The target was a YcgL domain-containing protein, WN56_02940, from Gammaproteobacteria. Its binding site spread across several strands rich in hydrophobic and aromatic side chains, bordered by charged loops and a run of prolines.

Target sequence: MYCAIYRSKKKEGTYLYLAEKDKFDDVPEALMNSFGQPEFAMMINLDKRDKLAVVDINKVKQSLQSDGFFVQLPPPPDAALQAIRNKNEKL

The starting design, a 68-residue minibinder: SERERKRLIYTLQLIMIIDFFQGQAKDFYNDLKNNGGKISKEKTEEWMRELGEIYNEIVEVYKKLKAQ

Predicted complex (target, then binder):
Amino acid sequence: MYCAIYRSKKKEGTYLYLAEKDKFDDVPEALMNSFGQPEFAMMINLDKRDKLAVVDINKVKQSLQSDGFFVQLPPPPDAALQAIRNKNEKL
Amino acid sequence: SERERKRLIYTLQLIMIIDFFQGQAKDFYNDLKNNGGKISKEKTEEWMRELGEIYNEIVEVYKKLKAQ
């Protein structure tokens, strides 16, 4: 399964994965408005991979198959920092 | 801080994109090995384009990280 990955200038750190390059028809209008103008970044082949370093490959494949797209959000700033602080307090 | 947040975002992006690069490069290496070191001109050009795109994204994100 090949997918096309686009970066967002508006939502820094957000990537949009499409099952077909330049086929945005299945992406909800509200999501595209929030994402802004998509900028093509790369083509990735998922077929020979069992896992990805940052995102669950099974969730990506399932979303691409069922919805035609997948959105990768950056970690929320407050939640990531709070998780680090909570671990430090328990140590 | 916003600086620390941006550094985290770019670091995670780099990890992700480098993993993409390694996976795609491994696929090409295995194809080359399985074909006795012979790759068509067309497949080589496709390989160079795909890996080049991933490499360019690595460079762009790395520049953003260094700018923090």
């Amino acid at each position: 399964m090949y997918c096309a990955i686009y970066r967002s200038k508006k939502k820094e750190g957000t990537y949009l994965y499409l099952a077909e390059k330049d086929k945005f028809d299945d992406v909800p209008e509200a999501l595209m408005n929030s994402f802004g103008q998509p900028e093509f970044a790369m083509m990735i082949n998922l077929d020979k991979r069992d896992k990805l370093a940052v995102v669950d490959i099974n969730k990506v494949k399932q979303s691409l198959q069922s919805d035609g797209f997948f959105v990768q959000l950056p970690p929320p700033p407050d939640a990531a920092l709070q998780a680090i602080r909570n671990k430090n307090e328990k140590l | 801080s916003e600086r620390e947040r941006k550094r985290l975002i770019y670091t995670l992006q780099l990890i992700m994109i480098i993993d993409f690069f390694q996976g795609q490069a491994k696929d090409f290496y295995n194809d080359l090995k399985n074909n006795g070191g012979k790759i068509s001109k067309e497949k080589t050009e496709e390989w160079m384009r795909e890996l080049g795109e991933i490499y360019n994204e690595i460079v762009e994100v790395y520049k953003k990280l260094k700018a923090q």

The binder's first helix laid Met16, Ile17 and Phe20 across the strands, while its second reached the target's Tyr2, Arg7 and Met42, among others. All structures and binding outcomes here were computed, not measured. Each step altered the best design so far, called the incumbent.

With the first variant, L12T/I17L, binding was expected to increase greatly over the start. The binder's Thr12 kept the old leucine's contact with target Pro75 and added Val54, while Leu17 rested on target Met42 as isoleucine had. Binder Glu53 also gained a hydrogen bond to the backbone of target Met43. The new shapes may have seated the helix better, though neither could be credited alone. Both were carried forward.

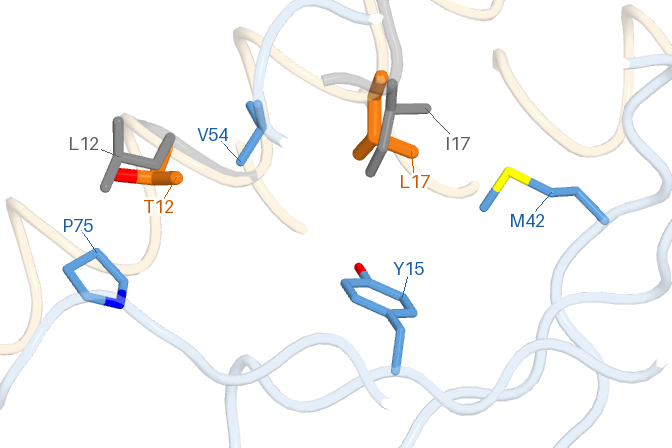
L12T/I17L near target Tyr15, Met42, Val54 and Pro75, with old side chains gray, new ones orange and target residues blue. These views use one predicted model apiece and draw its polar contacts as dashes; the description keeps to bonds found in a majority of the models.

Introduced into this new incumbent, L17W/D27Y was a large predicted setback. Trp17 reached beyond target Met42 to Ala41 and Tyr15, but binder Gln13 lost its hydrogen bond to that tyrosine. Tyr27 gave up the aspartate's contact with target Lys48, and binder Asp31 lost its salt bridge to the same lysine. Added bulk, lost charge or both could have been responsible.

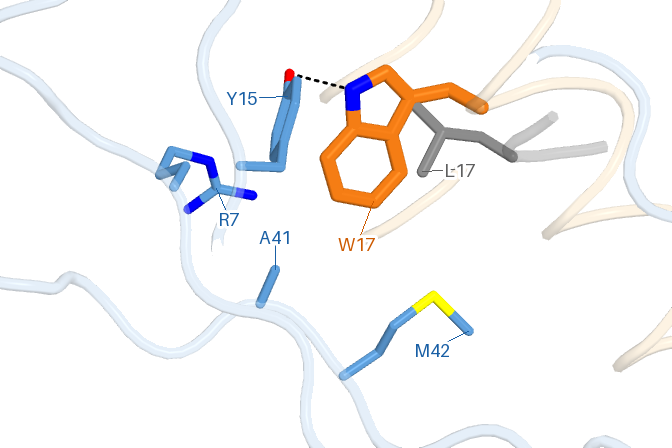
L17W beside target Arg7, Tyr15, Ala41 and Met42.

Introducing E57R sharply lowered the modelled affinity. The binder's Glu57, on the second helix, had formed a salt bridge with target Arg7, hydrogen-bonded to Tyr15 and leaned on Met42. Arginine surrendered those interactions and set a positive charge beside Arg7. Binder Glu60 picked up a salt bridge to Arg7, but apparently could not make up the difference.

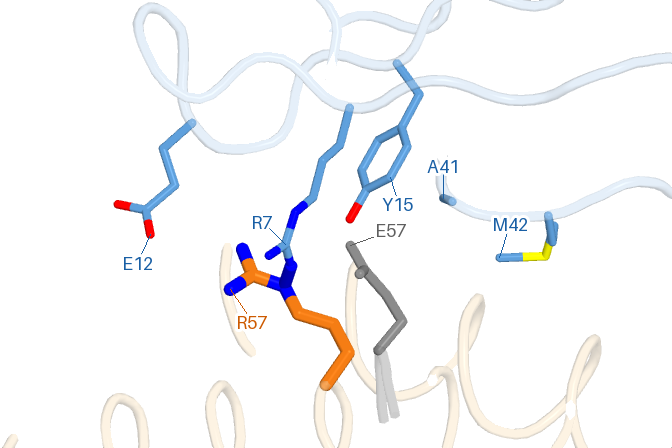
E57R among target Arg7, Glu12, Tyr15 and Met42.

The model suggested that Q13L left affinity far lower than before. The binder's Gln13 had both lain against target Tyr15 and hydrogen-bonded to it. Leucine has no amide to make that bond, a plausible cause, but the variant could not be placed reliably on the target, so its contacts remained unknown.

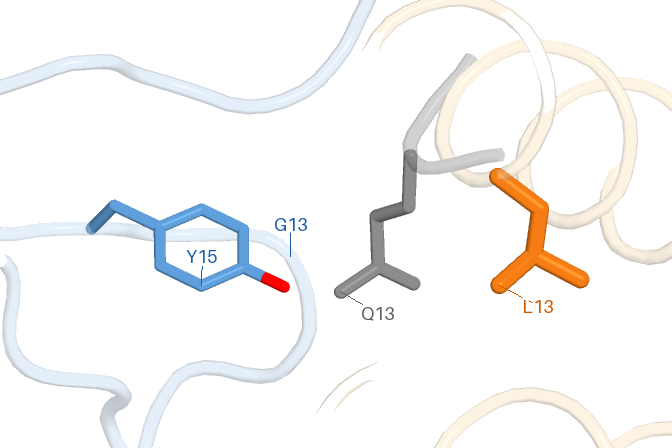
Q13L laid onto the earlier design's pose, near target Gly13 and Tyr15.

Once M16V/F20Y was in place, binding was expected to fall far below the incumbent's. Binder Met16 had spanned target Tyr15 and Val54, whereas the shorter valine reached only Val54. Tyr20 gained a hydrogen bond to target Tyr17 but lost the phenylalanine's contact with Met42. Poorer hydrophobic packing may have outweighed the new bond, although the step did not separate the replacements.

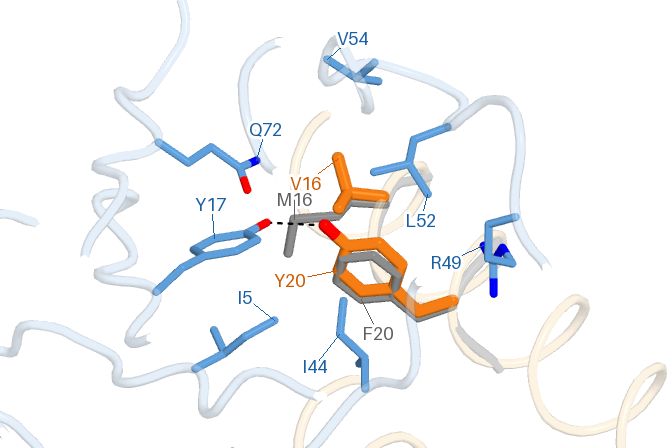
M16V/F20Y with target Ile5, Tyr17, Ile44, Leu52 and Val54.

R5Q/Q24R was a setback for predicted binding. Near the binder's N-terminus, Gln5 stayed against target Pro77 and added a hydrogen bond to the Pro75 backbone. Arg24 traded the glutamine's contacts with target Ile44 and the Asn45 backbone for a hydrogen bond to Tyr2. Binder Asp19 also lost a backbone hydrogen bond to target Arg49, so the cost may have come partly from disturbing a neighbor.

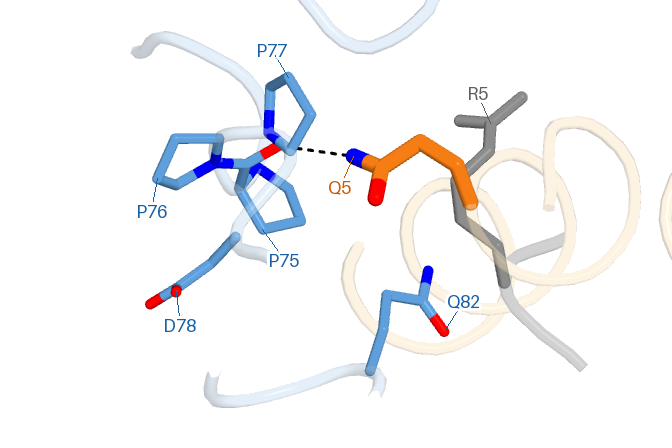
R5Q alongside target Pro75, Pro76 and Pro77.

Putting Q24T into the binder raised its computed affinity. The smaller threonine let go of target Ile44 and Asn45 and only grazed Arg49, while the salt bridge from binder Asp31 to target Lys48 disappeared. These losses did not explain the gain, though they suggested that the glutamine's contacts were dispensable. Thr24 joined the incumbent.

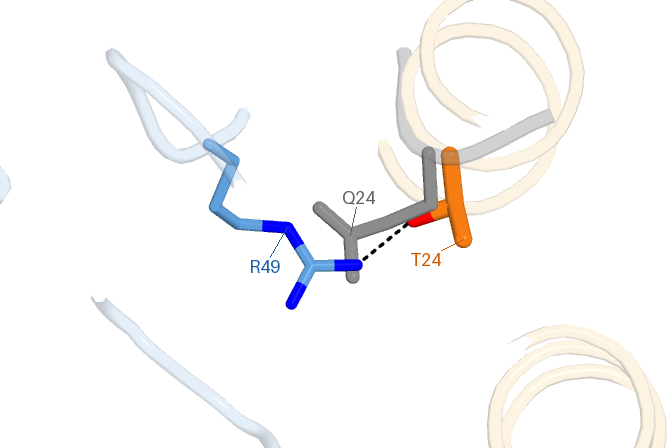
Q24T near target Arg49, with the old binder laid onto the new pose.

According to the model, F20M left affinity much lower. The binder's Phe20 had nestled among target Met42, Ile44 and Leu52, but methionine touched only Ile44. Binder Ile54 also came away from Met42. A slim, flexible chain probably could not cover this hydrophobic patch as a broad, rigid ring did.

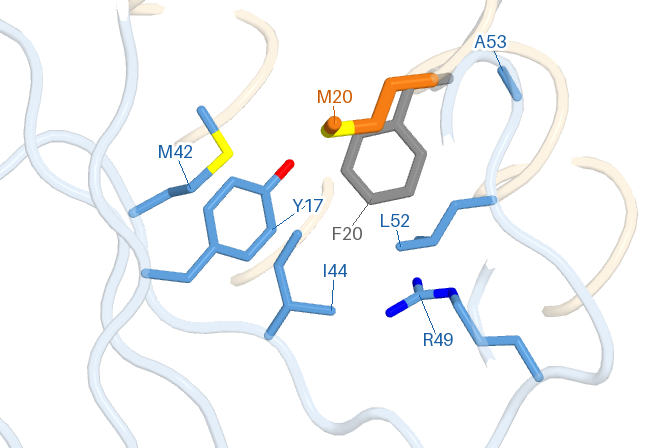
F20M amid target Tyr17, Met42, Ile44 and Leu52.

With I54E, binding was expected to decrease steeply. The binder's Ile54 had sat against target Met42 and Ile44, and glutamate retained only Met42. Holding a carboxylate against a greasy surface likely meant shedding water with little in return.

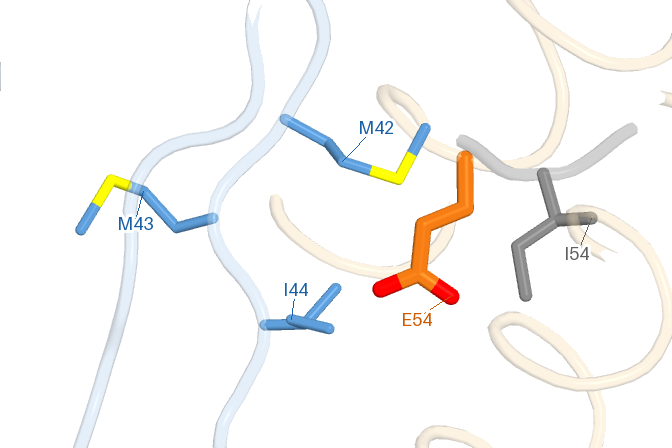
I54E facing target Met42, Met43 and Ile44.

L17W, this time alone, was a major setback for modelled binding. Where binder Leu17 had touched only target Met42, tryptophan again added Ala41 and a hydrogen bond to Tyr15. But the binder shifted: its Phe20 lost target Leu52, and its Glu53 lost both target Met42 and the Met43 backbone. The large ring seemed to win its own contacts at its neighbors' expense.

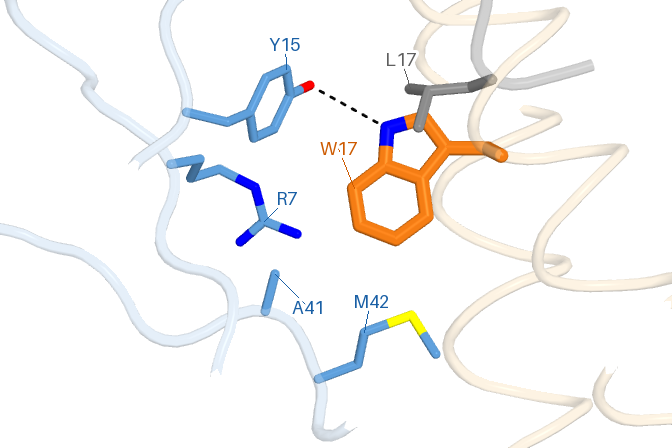
L17W with target Arg7, Tyr15, Ala41 and Met42 around it.

Introducing T11L/R49V greatly lowered the predicted affinity. Neither binder position, one on each helix, made lasting contact with the target before or after, so the interface offered no explanation. An effect on the binder's own fold was possible, since valine suits helices less well than arginine does.

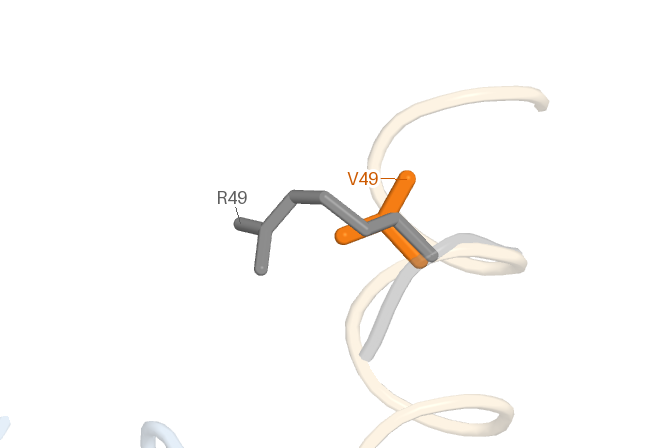
The binder's R49V, with the old binder laid onto the new pose and no target residue close enough to draw.

The model indicated that T11L/T12K left affinity far below the incumbent's. Binder position 11 still had no stable partner on the target, while Lys12 touched target Val54 as well as Pro75, the threonine's only partner in this incumbent. A charge may have been unwelcome between those nonpolar residues, but T11L was shared with the previous step and could equally have been at fault.

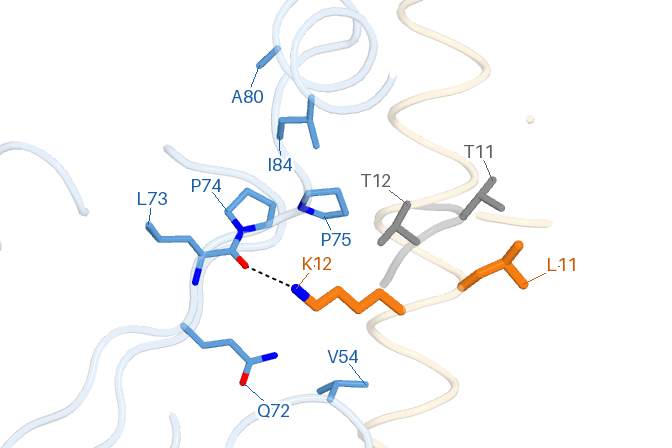
T11L/T12K near target Val54, Gln72, Pro74 and Pro75.

For W47Y, binding was expected to stay about level. Neither aromatic side chain at this second-helix position engaged the target consistently, which fitted the neutral result. Binder Asp31 regained its salt bridge to target Lys48 without evident benefit, and the incumbent kept Trp47.

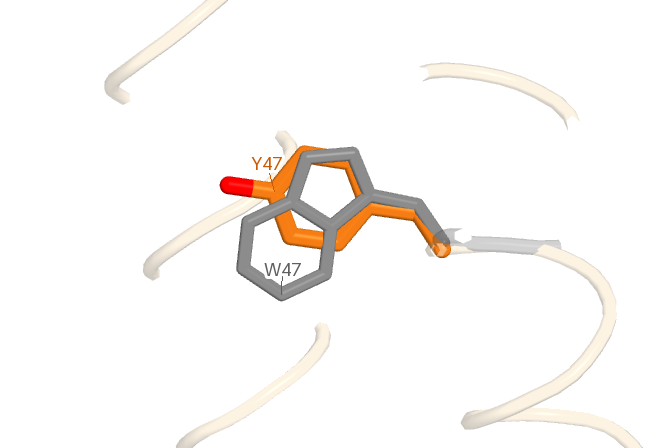
W47Y, with the old binder laid onto the new pose and no target residue within drawing range.

I9Y/K43W dealt a heavy blow to predicted binding. Binder Ile9 had only brushed target Glu12 and Gly13, and tyrosine lay against Pro77 instead. Trp43 reached target Lys48 from a previously unengaged position. Meanwhile, binder Asp19 stopped resting on target Ala53, and binder Ile54 left target Met42. One or both rings may have gained peripheral contact by loosening the center.

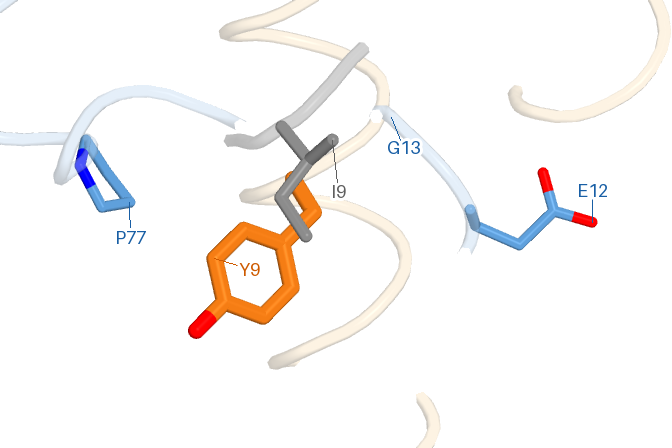
I9Y with target Glu12, Gly13 and Pro77.

Bringing in E50M/E60R raised the modelled affinity. Neither binder glutamate had held a steady target contact in the incumbent. Met50 now lay across target Tyr2, Met43 and Ile44, a reasonable home for a flexible nonpolar chain. Arg60 formed a salt bridge with target Glu12, despite sitting near the positive Arg7. Binder Gln13 also gained a hydrogen bond to Glu12 as binder Tyr10 lost one. Either replacement could have driven the gain, and both were kept.

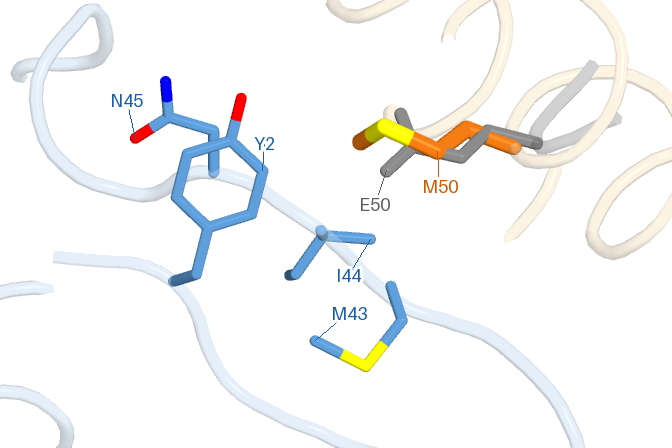
E50M by target Tyr2, Met43, Ile44 and Asn45, with the old binder laid onto the new pose.

The model suggested that E53Y/R60F left affinity much lower than in this updated incumbent. Tyr53 still touched target Phe40 and Met42 but lacked the glutamate's hydrogen bond to the Met43 backbone. Phe60 stayed against target Arg7, removing the like-charge pairing but also the salt bridge to Glu12. Together, the rings apparently could not substitute for the polar links.

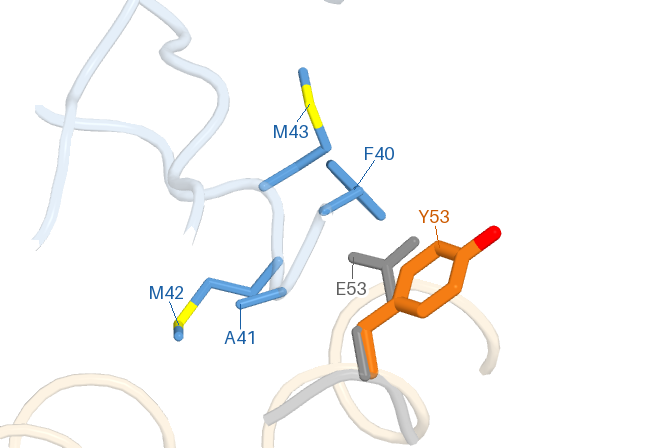
E53Y over target Phe40, Ala41, Met42 and Met43.

With L17A/I54R, binding was expected to drop sharply. Ala17 no longer reached target Met42 as leucine had. Arg54 kept the isoleucine's contact with Met42 and added a hydrogen bond to the Met43 backbone, but binder Phe20 and Met50 lost target Leu52 and Tyr2, respectively. A gap in the packing, a charge on a nonpolar surface or both may have been to blame.

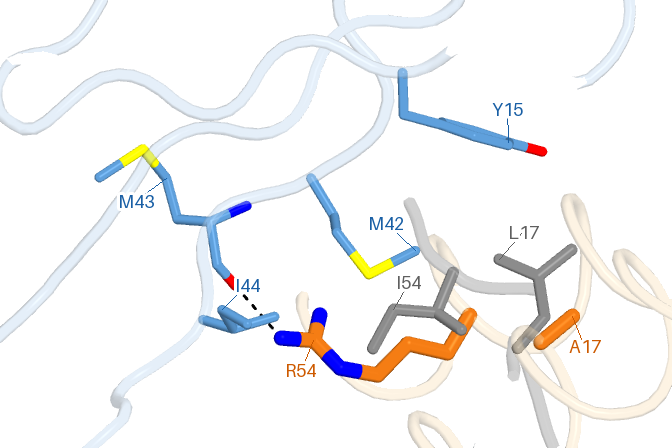
L17A/I54R around target Tyr15, Met42, Met43 and Ile44.

The best design of the series carried L12T/I17L/Q24T/E50M/E60R. It was predicted to bind far better than the start, with a confidently modelled interface.

Its sequence: SERERKRLIYTTQLIMLIDFFQGTAKDFYNDLKNNGGKISKEKTEEWMRMLGEIYNEIVRVYKKLKAQ

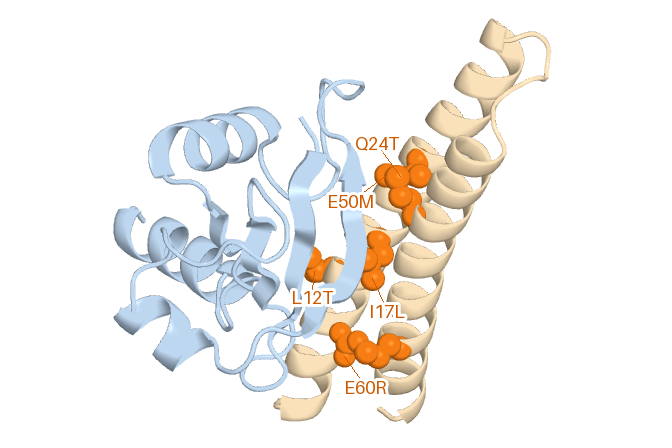
The whole final complex, with the target pale blue, the binder pale orange and side chains that differ from the start as orange spheres.

The predictions favored a closely fitted hydrophobic center over the target's Met42, Ile44 and Leu52, built from phenylalanine at binder position 20 and medium-sized aliphatic side chains at 17 and 54. Beside it, they favored specific polar partners: glutamine at 13 for target Tyr15, and glutamate at 57 for target Arg7 and Tyr15. At binder position 24, the smaller threonine was preferred to glutamine. Support for the binder's Thr12, Met16 and Met50 against nonpolar surfaces, Glu53 against the target backbone and Arg60 opposite target Glu12 came only from paired replacements, and so was less certain.

The clearest things to avoid in the binder were tryptophan at 17, loss of the ring at 20, a negative charge at 54, a positive charge at 57 and leucine in place of the amide at 13. Across the series, new contacts seldom helped predicted binding when they came at the cost of that central packing or its polar anchors.